Researcher: Which two sequences are we starting from?

Modeller: The target is the minor capsid protein from Lactobacillales, possibly just one domain of it: MTELIDASWLVDSITIAKAIEDDWQNTTYPDPITLDNVRVDLTKQYAGTGNNREIVANATVFLFAQYTGSYFVPDDDWLHSKVVYNGHEYSVTDYVVNHGIETNKPYSVELKVI
The binder is a minibinder of 66 residues, and it serves as the first parent: SDDDVRVEIVPRGDRIHVFLYDKKTGEFLLHLPLVAPAGVVDESQARFAVRLAMSFLRRKRERERQ

Structure prediction before any mutation:
Amino acid sequence: MTELIDASWLVDSITIAKAIEDDWQNTTYPDPITLDNVRVDLTKQYAGTGNNREIVANATVFLFAQYTGSYFVPDDDWLHSKVVYNGHEYSVTDYVVNHGIETNKPYSVELKVI
Amino acid sequence: SDDDVRVEIVPRGDRIHVFLYDKKTGEFLLHLPLVAPAGVVDESQARFAVRLAMSFLRRKRERERQ
Repeated sequence: MTELIDASWLVDSITIAKAIEDDWQNTTYPDPITLDNVRVDLTKQYAGTGNNREIVANATVFLFAQYTGSYFVPDDDWLHSKVVYNGHEYSVTDYVVNHGIETNKPYSVELKVI
Repeated sequence: SDDDVRVEIVPRGDRIHVFLYDKKTGEFLLHLPLVAPAGVVDESQARFAVRLAMSFLRRKRERERQ
């Protein structure tokens, strides 16, 4: 049970690896890290209406920065990272970092992946 | 979709309590309590809590349809 929320809410795990481009524009994903105690939501997110709908995320990952086993706080260097969940691969397209009011330190994270 | 759900956020003590109800019937659907020190509701923390609660409600609904 996490200090912030009942553990039953955060039972998933992912791996995430930064995208590194070499001189030939090949992308590699070295040194994946495991983030435990996350919530993976496979609900697709759309933008637009009617016949103009576009998928903007295939999944969203919810986590608390201090409770993943690896103190995880993304920044722009993590865009296009490879996320693996249950053998399925996704790419990070966006993120949100929320800060704690009293500490003004990272508290929670959302990753949008496609 | 999230259009059928009414959301109430209640800061109480050291927690944010998110309650989800069916918009049409008023039926209680789900409760997420989240620790929020100092009792002040930051808008970004509240949005995170609501999105997390909605995510869990969707998983619950999917399970019930099976």

Researcher: Where does the binder sit?

Modeller: A binder strand places Leu30, Leu32 and Leu34 against the target's Trp9, Ile5, Leu4 and Phe64, and Val35 pairs backbone to backbone with the target's Leu4. A loop, residues 38 to 42, lies by the target's Ile101 and Glu102. A helix then crosses the target's strands: Phe48 and Leu52 cover Phe62, Arg51 forms a salt bridge with Glu110, and Arg58 forms one with Asp41. All of this, structures and binding verdicts alike, is computed by structure prediction; none of it has been measured.

Researcher: Start with Phe56, on the binder's helix. Estimate whether Phe56 to Pro improves, impairs or maintains binding.

Modeller: It likely impairs it, and by a large margin, so the parent stays. Phe56 rests on the target's Trp9, while the variant gives no pose the model trusts. Proline fits poorly in the middle of a helix, which probably disturbs more than this one contact.

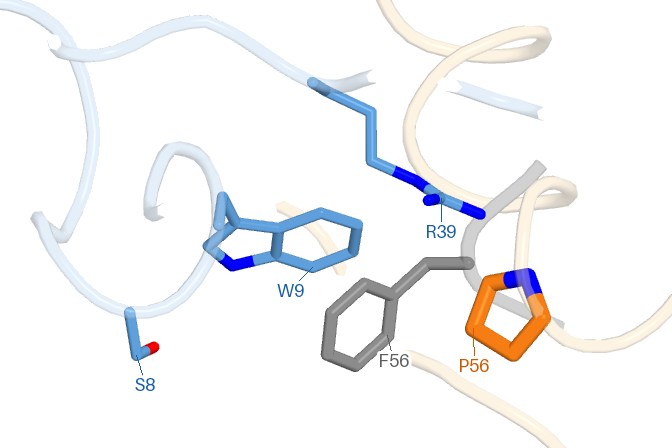
Binder Phe56 to Pro laid onto the earlier pose, old side chain gray and new one orange, with the target's Trp9 and Arg39 in blue. The close-ups each come from a single predicted structure, whose polar contacts are dashed; the discussion ignores those that don't recur across predictions.

Researcher: Next, a double swap on the helix: Ser44 to Ile with Arg58 to Lys. Tighter or looser binding?

Modeller: Looser, by prediction, and the parent is kept. Ser44 touches the target's Asn98; Arg58 bridges to Asp41 and hydrogen-bonds to Thr43. With both swaps, neither residue has a reliable placement. Lysine keeps the positive charge, so charge alone doesn't account for the drop, and the pair can't be separated.

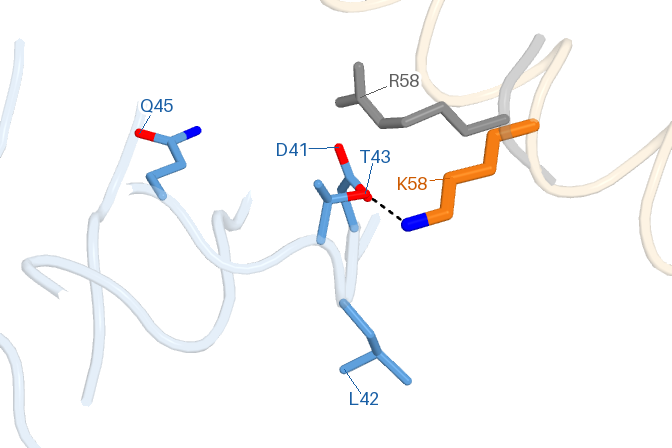
Binder Arg58 to Lys, beside the target's Asp41 and Thr43.

Researcher: Sort Val40 to Ile plus Phe56 to Arg into one of three bins: stronger binder, weaker binder or no change.

Modeller: Weaker binder, with a large predicted loss; the parent is unchanged. Val40 sits on the target's Ile101 and Phe56 on Trp9, and both contacts lose their confident pose. Putting a charge where an aromatic ring met Trp9 is a plausible cause, but Ile40 came along, so the blame stays shared.

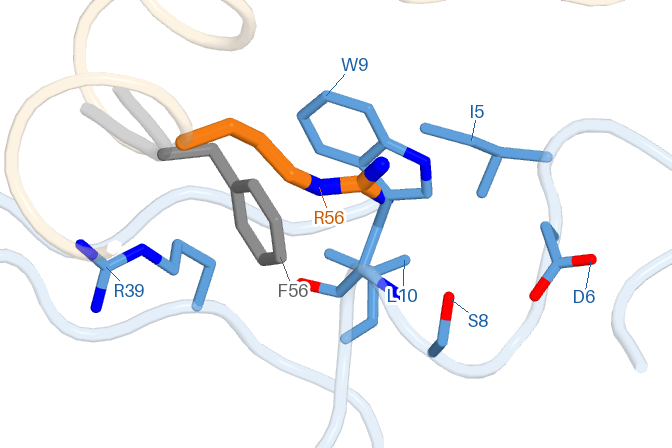
Binder Phe56 to Arg laid onto the earlier pose, near the target's Ile5, Trp9 and Arg39.

Researcher: Does Gln45 to Met, near the start of the helix, hurt the binder's binding?

Modeller: No, it is predicted to help, and this variant becomes the parent. Residue 45 lies against the target's Tyr107 before and after. Methionine is less polar than glutamine, which probably suits that aromatic neighbour better. Elsewhere, Leu52 now reaches the target's Phe64, and Phe56 adds Ile5 and Arg39.

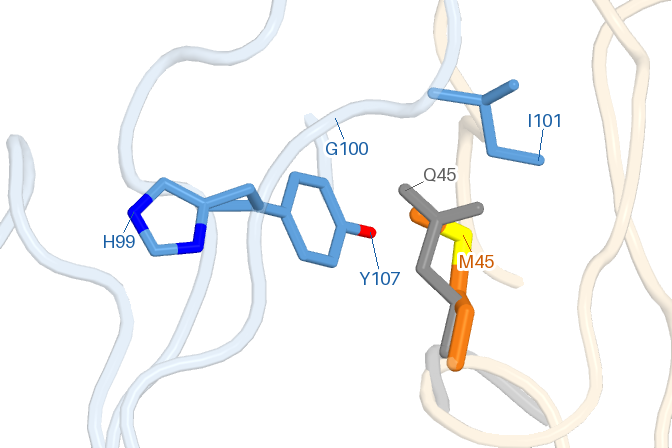
Binder Gln45 to Met, with the target's His99, Ile101 and Tyr107.

Researcher: Now Arg15 to Phe with Ala38 to Gly. Should I expect that to leave binding to the target intact, or change it?

Modeller: Change it, for the better, according to the prediction; the pair joins the parent. The contacts don't explain why. Residue 15 has no steady contact with the target either way, and Gly38 gives up the touch Ala38 had on the target's Glu102. Any benefit may lie within the binder itself, and the two swaps can't be told apart.

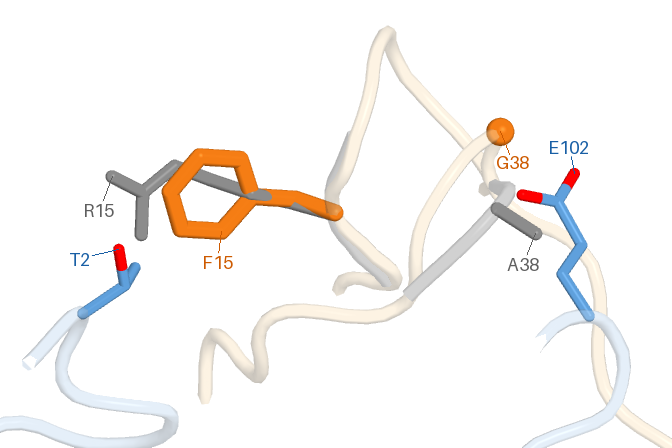
Binder Ala38 to Gly and Arg15 to Phe, with the target's Thr2 and Glu102.

Researcher: Pro33 to Tyr together with Phe56 to Trp: keep or toss, binding-wise?

Modeller: Toss; predicted binding worsens greatly, and the parent stands. Pro33 only grazes the target's Leu4 and Ile5, whereas Phe56 packs against Trp9 and Arg39. The variant has no dependable pose at either position. Tryptophan is still aromatic but larger, so crowding is possible, though Tyr33 adds bulk too and could share the fault.

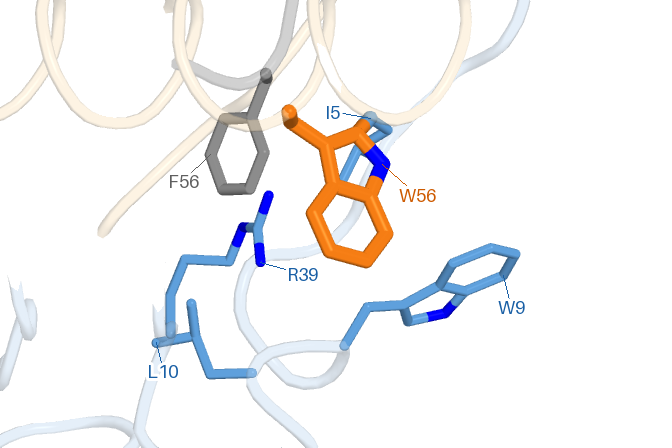
Binder Phe56 to Trp, around the target's Ile5, Trp9 and Arg39.

Researcher: Ser55 is a small polar residue on the helix. Estimate whether Ser55 to Asn improves, impairs or maintains binding.

Modeller: Likely impairs, and severely, so the parent is retained. The serine's backbone hydrogen-bonds to the target's Arg39, its side chain bonds to Arg39 and Asp41, and it also touches Phe62. Asparagine is polar as well, but the model finds no firm pose for it. Its larger size is the likely problem in so close a spot.

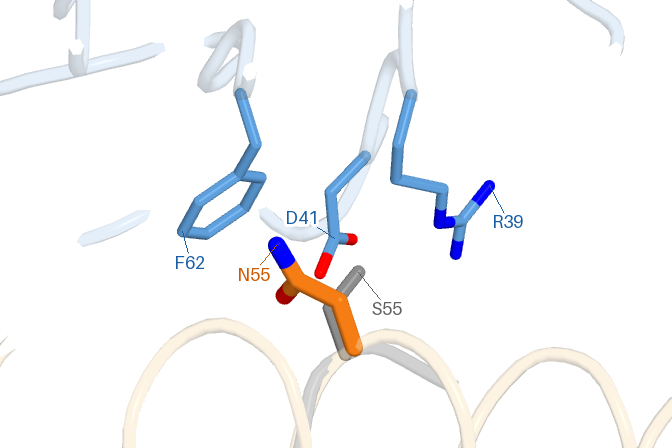
Binder Ser55 to Asn laid onto the earlier pose, with the target's Arg39, Asp41 and Phe62.

Researcher: Tighter or looser binding after Leu30 to Tyr and Leu52 to Asn?

Modeller: Looser, with a large predicted drop; the parent holds. Leu30 covers the target's Trp9, and Leu52 lies on Arg39, Phe62 and Phe64. Neither replacement is placed with confidence. A polar asparagine suits those phenylalanines poorly, but this variant alone doesn't show which swap matters.

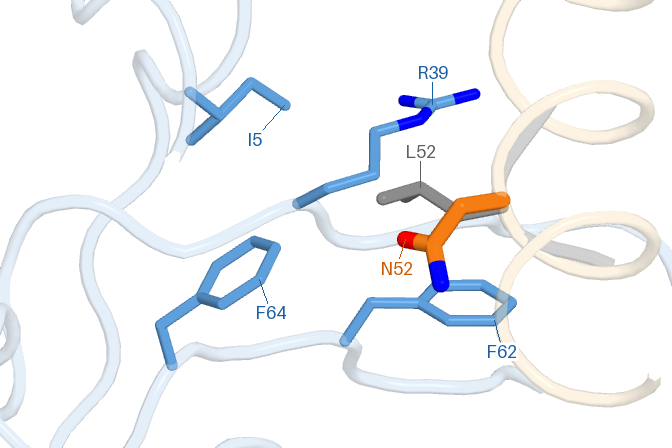
Binder Leu52 to Asn laid onto the earlier pose, among the target's Arg39, Phe62 and Phe64.

Researcher: Sort Leu30 to Phe plus Val41 to Ile: stronger binder, weaker binder or no change?

Modeller: Weaker binder, by prediction, and the parent remains. Yet the listed contacts survive: Phe30 still sits on the target's Trp9, and Ile41 still just grazes Ile101, as valine did. They offer no explanation, and the swaps weren't separated.

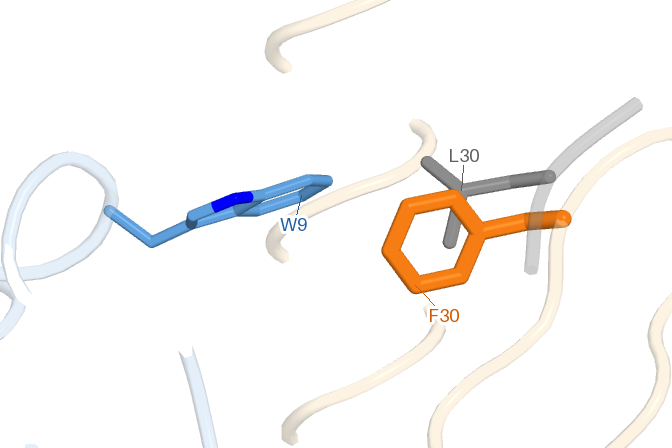
Binder Leu30 to Phe, against the target's Trp9.

Researcher: Does Asp42 to Leu with Arg59 to Lys hurt the binder's binding?

Modeller: Yes, it is expected to hurt, so the parent is kept. Leu42 still touches the target's Ile101. Lys59 stays beside the like-charged Arg39 but loses Arg59's salt bridge to the target's Asp12, a plausible part of the cost. Ser44 also loses its hydrogen bond to Asn98, and Leu52 its contact with Phe64. Which swap is responsible remains open.

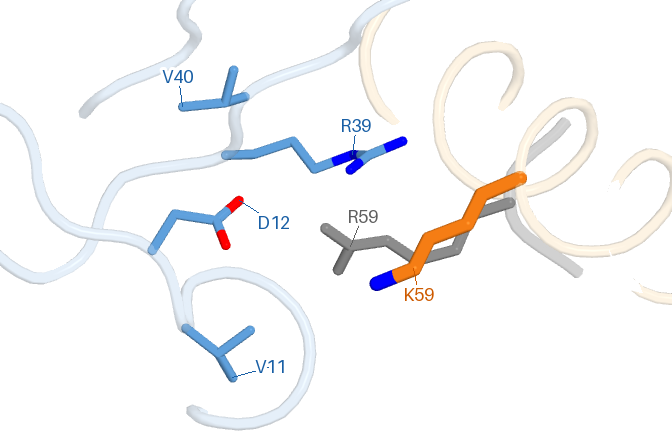
Binder Arg59 to Lys, near the target's Asp12 and Arg39.

Researcher: Back to Leu52, this time alone. Should I expect Leu52 to Glu to leave binding intact, or change it?

Modeller: Change it, much for the worse in the prediction; the parent stays put. Leucine's contacts with the target's Arg39, Phe62 and Phe64 give way to no trustworthy pose. Glutamate could in principle attract Arg39, but a charge set against two phenylalanines is probably too costly.

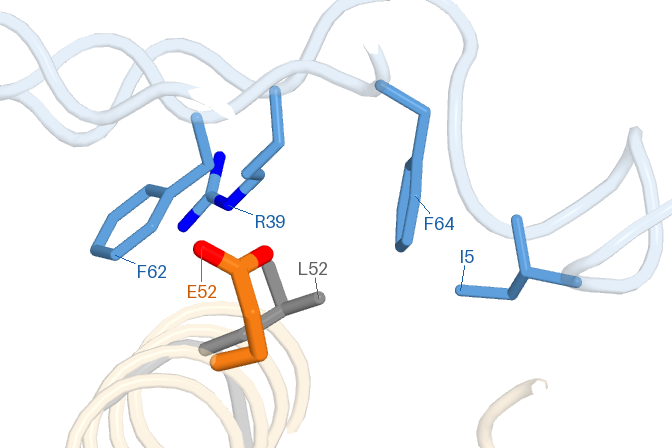
Binder Leu52 to Glu laid onto the earlier pose, with the target's Arg39, Phe62 and Phe64.

Researcher: Met45 to Lys: keep or toss, binding-wise?

Modeller: Toss; binding is predicted to worsen sharply, and the parent keeps Met45. The methionine rests on the target's Tyr107, and the lysine has no confident position. A charged side chain probably suits this spot less than an uncharged one, since both Gln45 and Met45 hold the contact.

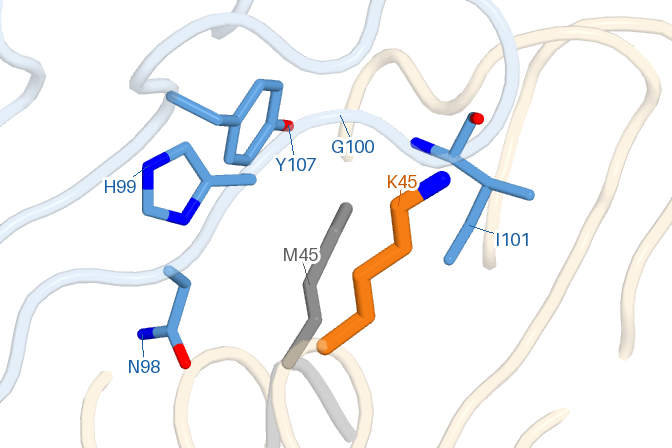
Binder Met45 to Lys laid onto the earlier pose, near the target's Asn98, His99 and Tyr107.

Researcher: Estimate whether a milder swap, Leu52 to Met, improves, impairs or maintains binding.

Modeller: Likely impairs, again by a large margin, so Leu52 remains in the parent. Met52 still meets the target's Phe62 and Phe64 and picks up Leu10, but it loses Arg39. Such a modest change in contacts doesn't fully explain so big a fall. Leucine's particular shape may matter here, beyond being greasy.

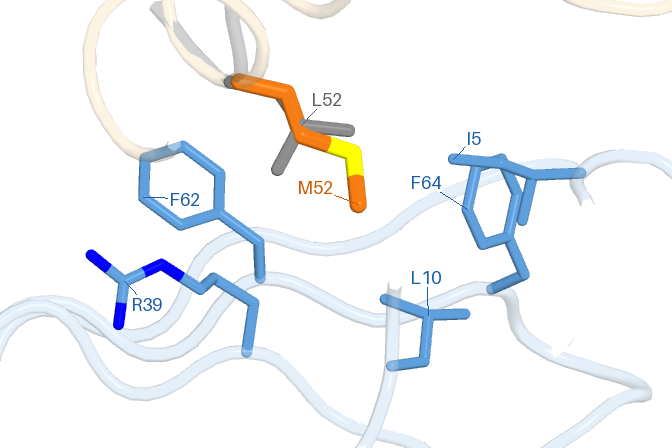
Binder Leu52 to Met, with the target's Leu10, Arg39, Phe62 and Phe64.

Researcher: Tighter or looser binding after Leu32 to Arg, on the binder's strand?

Modeller: Looser, and heavily so in the prediction; the parent is untouched. Leu32 packs against the target's Ile5 and Trp9, and arginine there has no reliable pose. A positive charge is likely a poor match for that greasy pair.

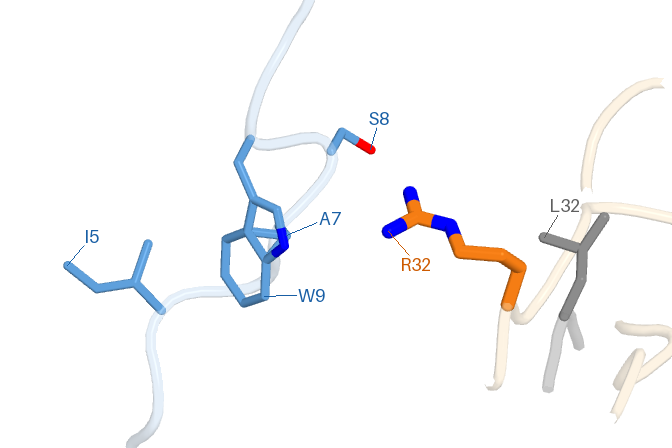
Binder Leu32 to Arg, beside the target's Ile5 and Trp9.

Researcher: Sort Val40 to Arg, in the loop: stronger binder, weaker binder or no change?

Modeller: Stronger binder, by prediction, and it becomes the parent. Arg40 keeps valine's contact with the target's Ile101 and adds a salt bridge to Glu102, a pairing of opposite charges that probably accounts for the gain. Nearby, binder Pro37 now touches Glu102 too.

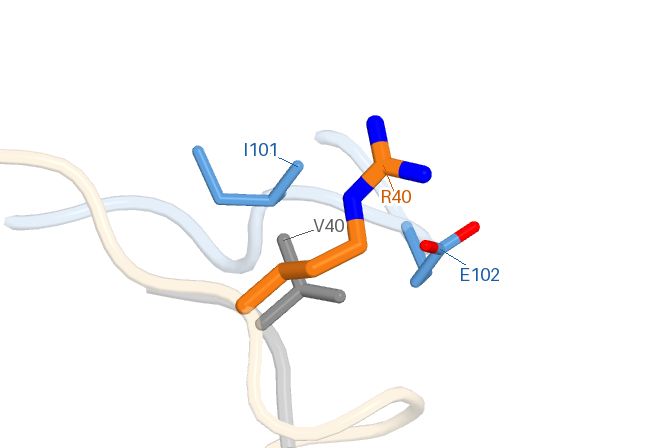
Binder Val40 to Arg, with the target's Ile101 and Glu102.

Researcher: Does Arg59 to Tyr hurt the binder's binding?

Modeller: Yes, the model expects weaker binding, so the parent stands. Arg59 lies along the target's Arg39 despite the like charge; Tyr59 hardly reaches it. That lost packing may be the reason. Met45 gains the target's Asn98, while Val35 loses Thr2.

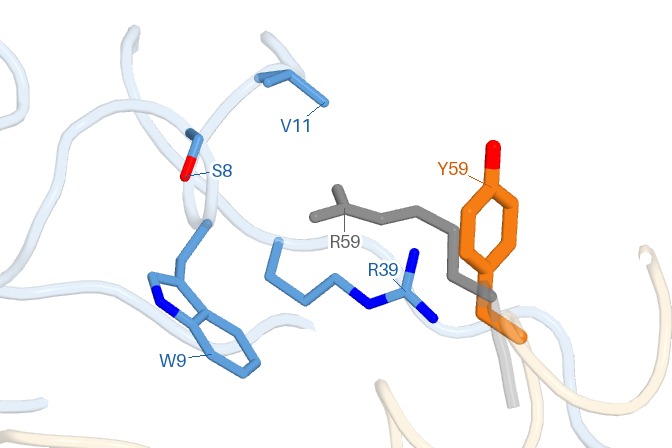
Binder Arg59 to Tyr, near the target's Trp9, Val11 and Arg39.

Researcher: Which design comes out on top?

Modeller: The parent with Phe15, Gly38, Arg40 and Met45, predicted to bind far better than the starting design: SDDDVRVEIVPRGDFIHVFLYDKKTGEFLLHLPLVAPGGRVDESMARFAVRLAMSFLRRKRERERQ

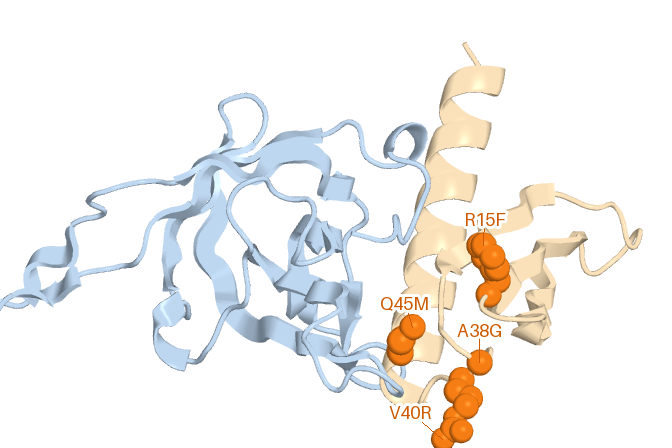
The whole final complex, target pale blue and binder pale orange, with the side chains that differ from the start as orange spheres.

Researcher: So what does this target want from a binder?

Modeller: The predictions favor a greasy strand and a mixed helix. On the strand, Leu32 should stay greasy against the target's Ile5 and Trp9; arginine fails there. Leu30 is best left alone, though its replacements were only tried in pairs.

On the helix, Leu52 is the strictest position: glutamate and even methionine cost a great deal. Phe56 should stay too. Proline alone is very damaging, while arginine and tryptophan failed only in company. Position 55 favors small serine over asparagine, and 45 favors methionine by Tyr107, not lysine. Arg59 beats tyrosine, and the case against lysine there is shared with Leu42.

In the loop, an arginine at 40 can pair with the target's Glu102. Phe15 and Gly38 helped as a pair, for reasons the contacts don't show. Phe48 and Arg51 look well matched to Phe62 and Glu110, but neither was varied. Above all, avoid charges facing the target's greasy patches and proline within the helix.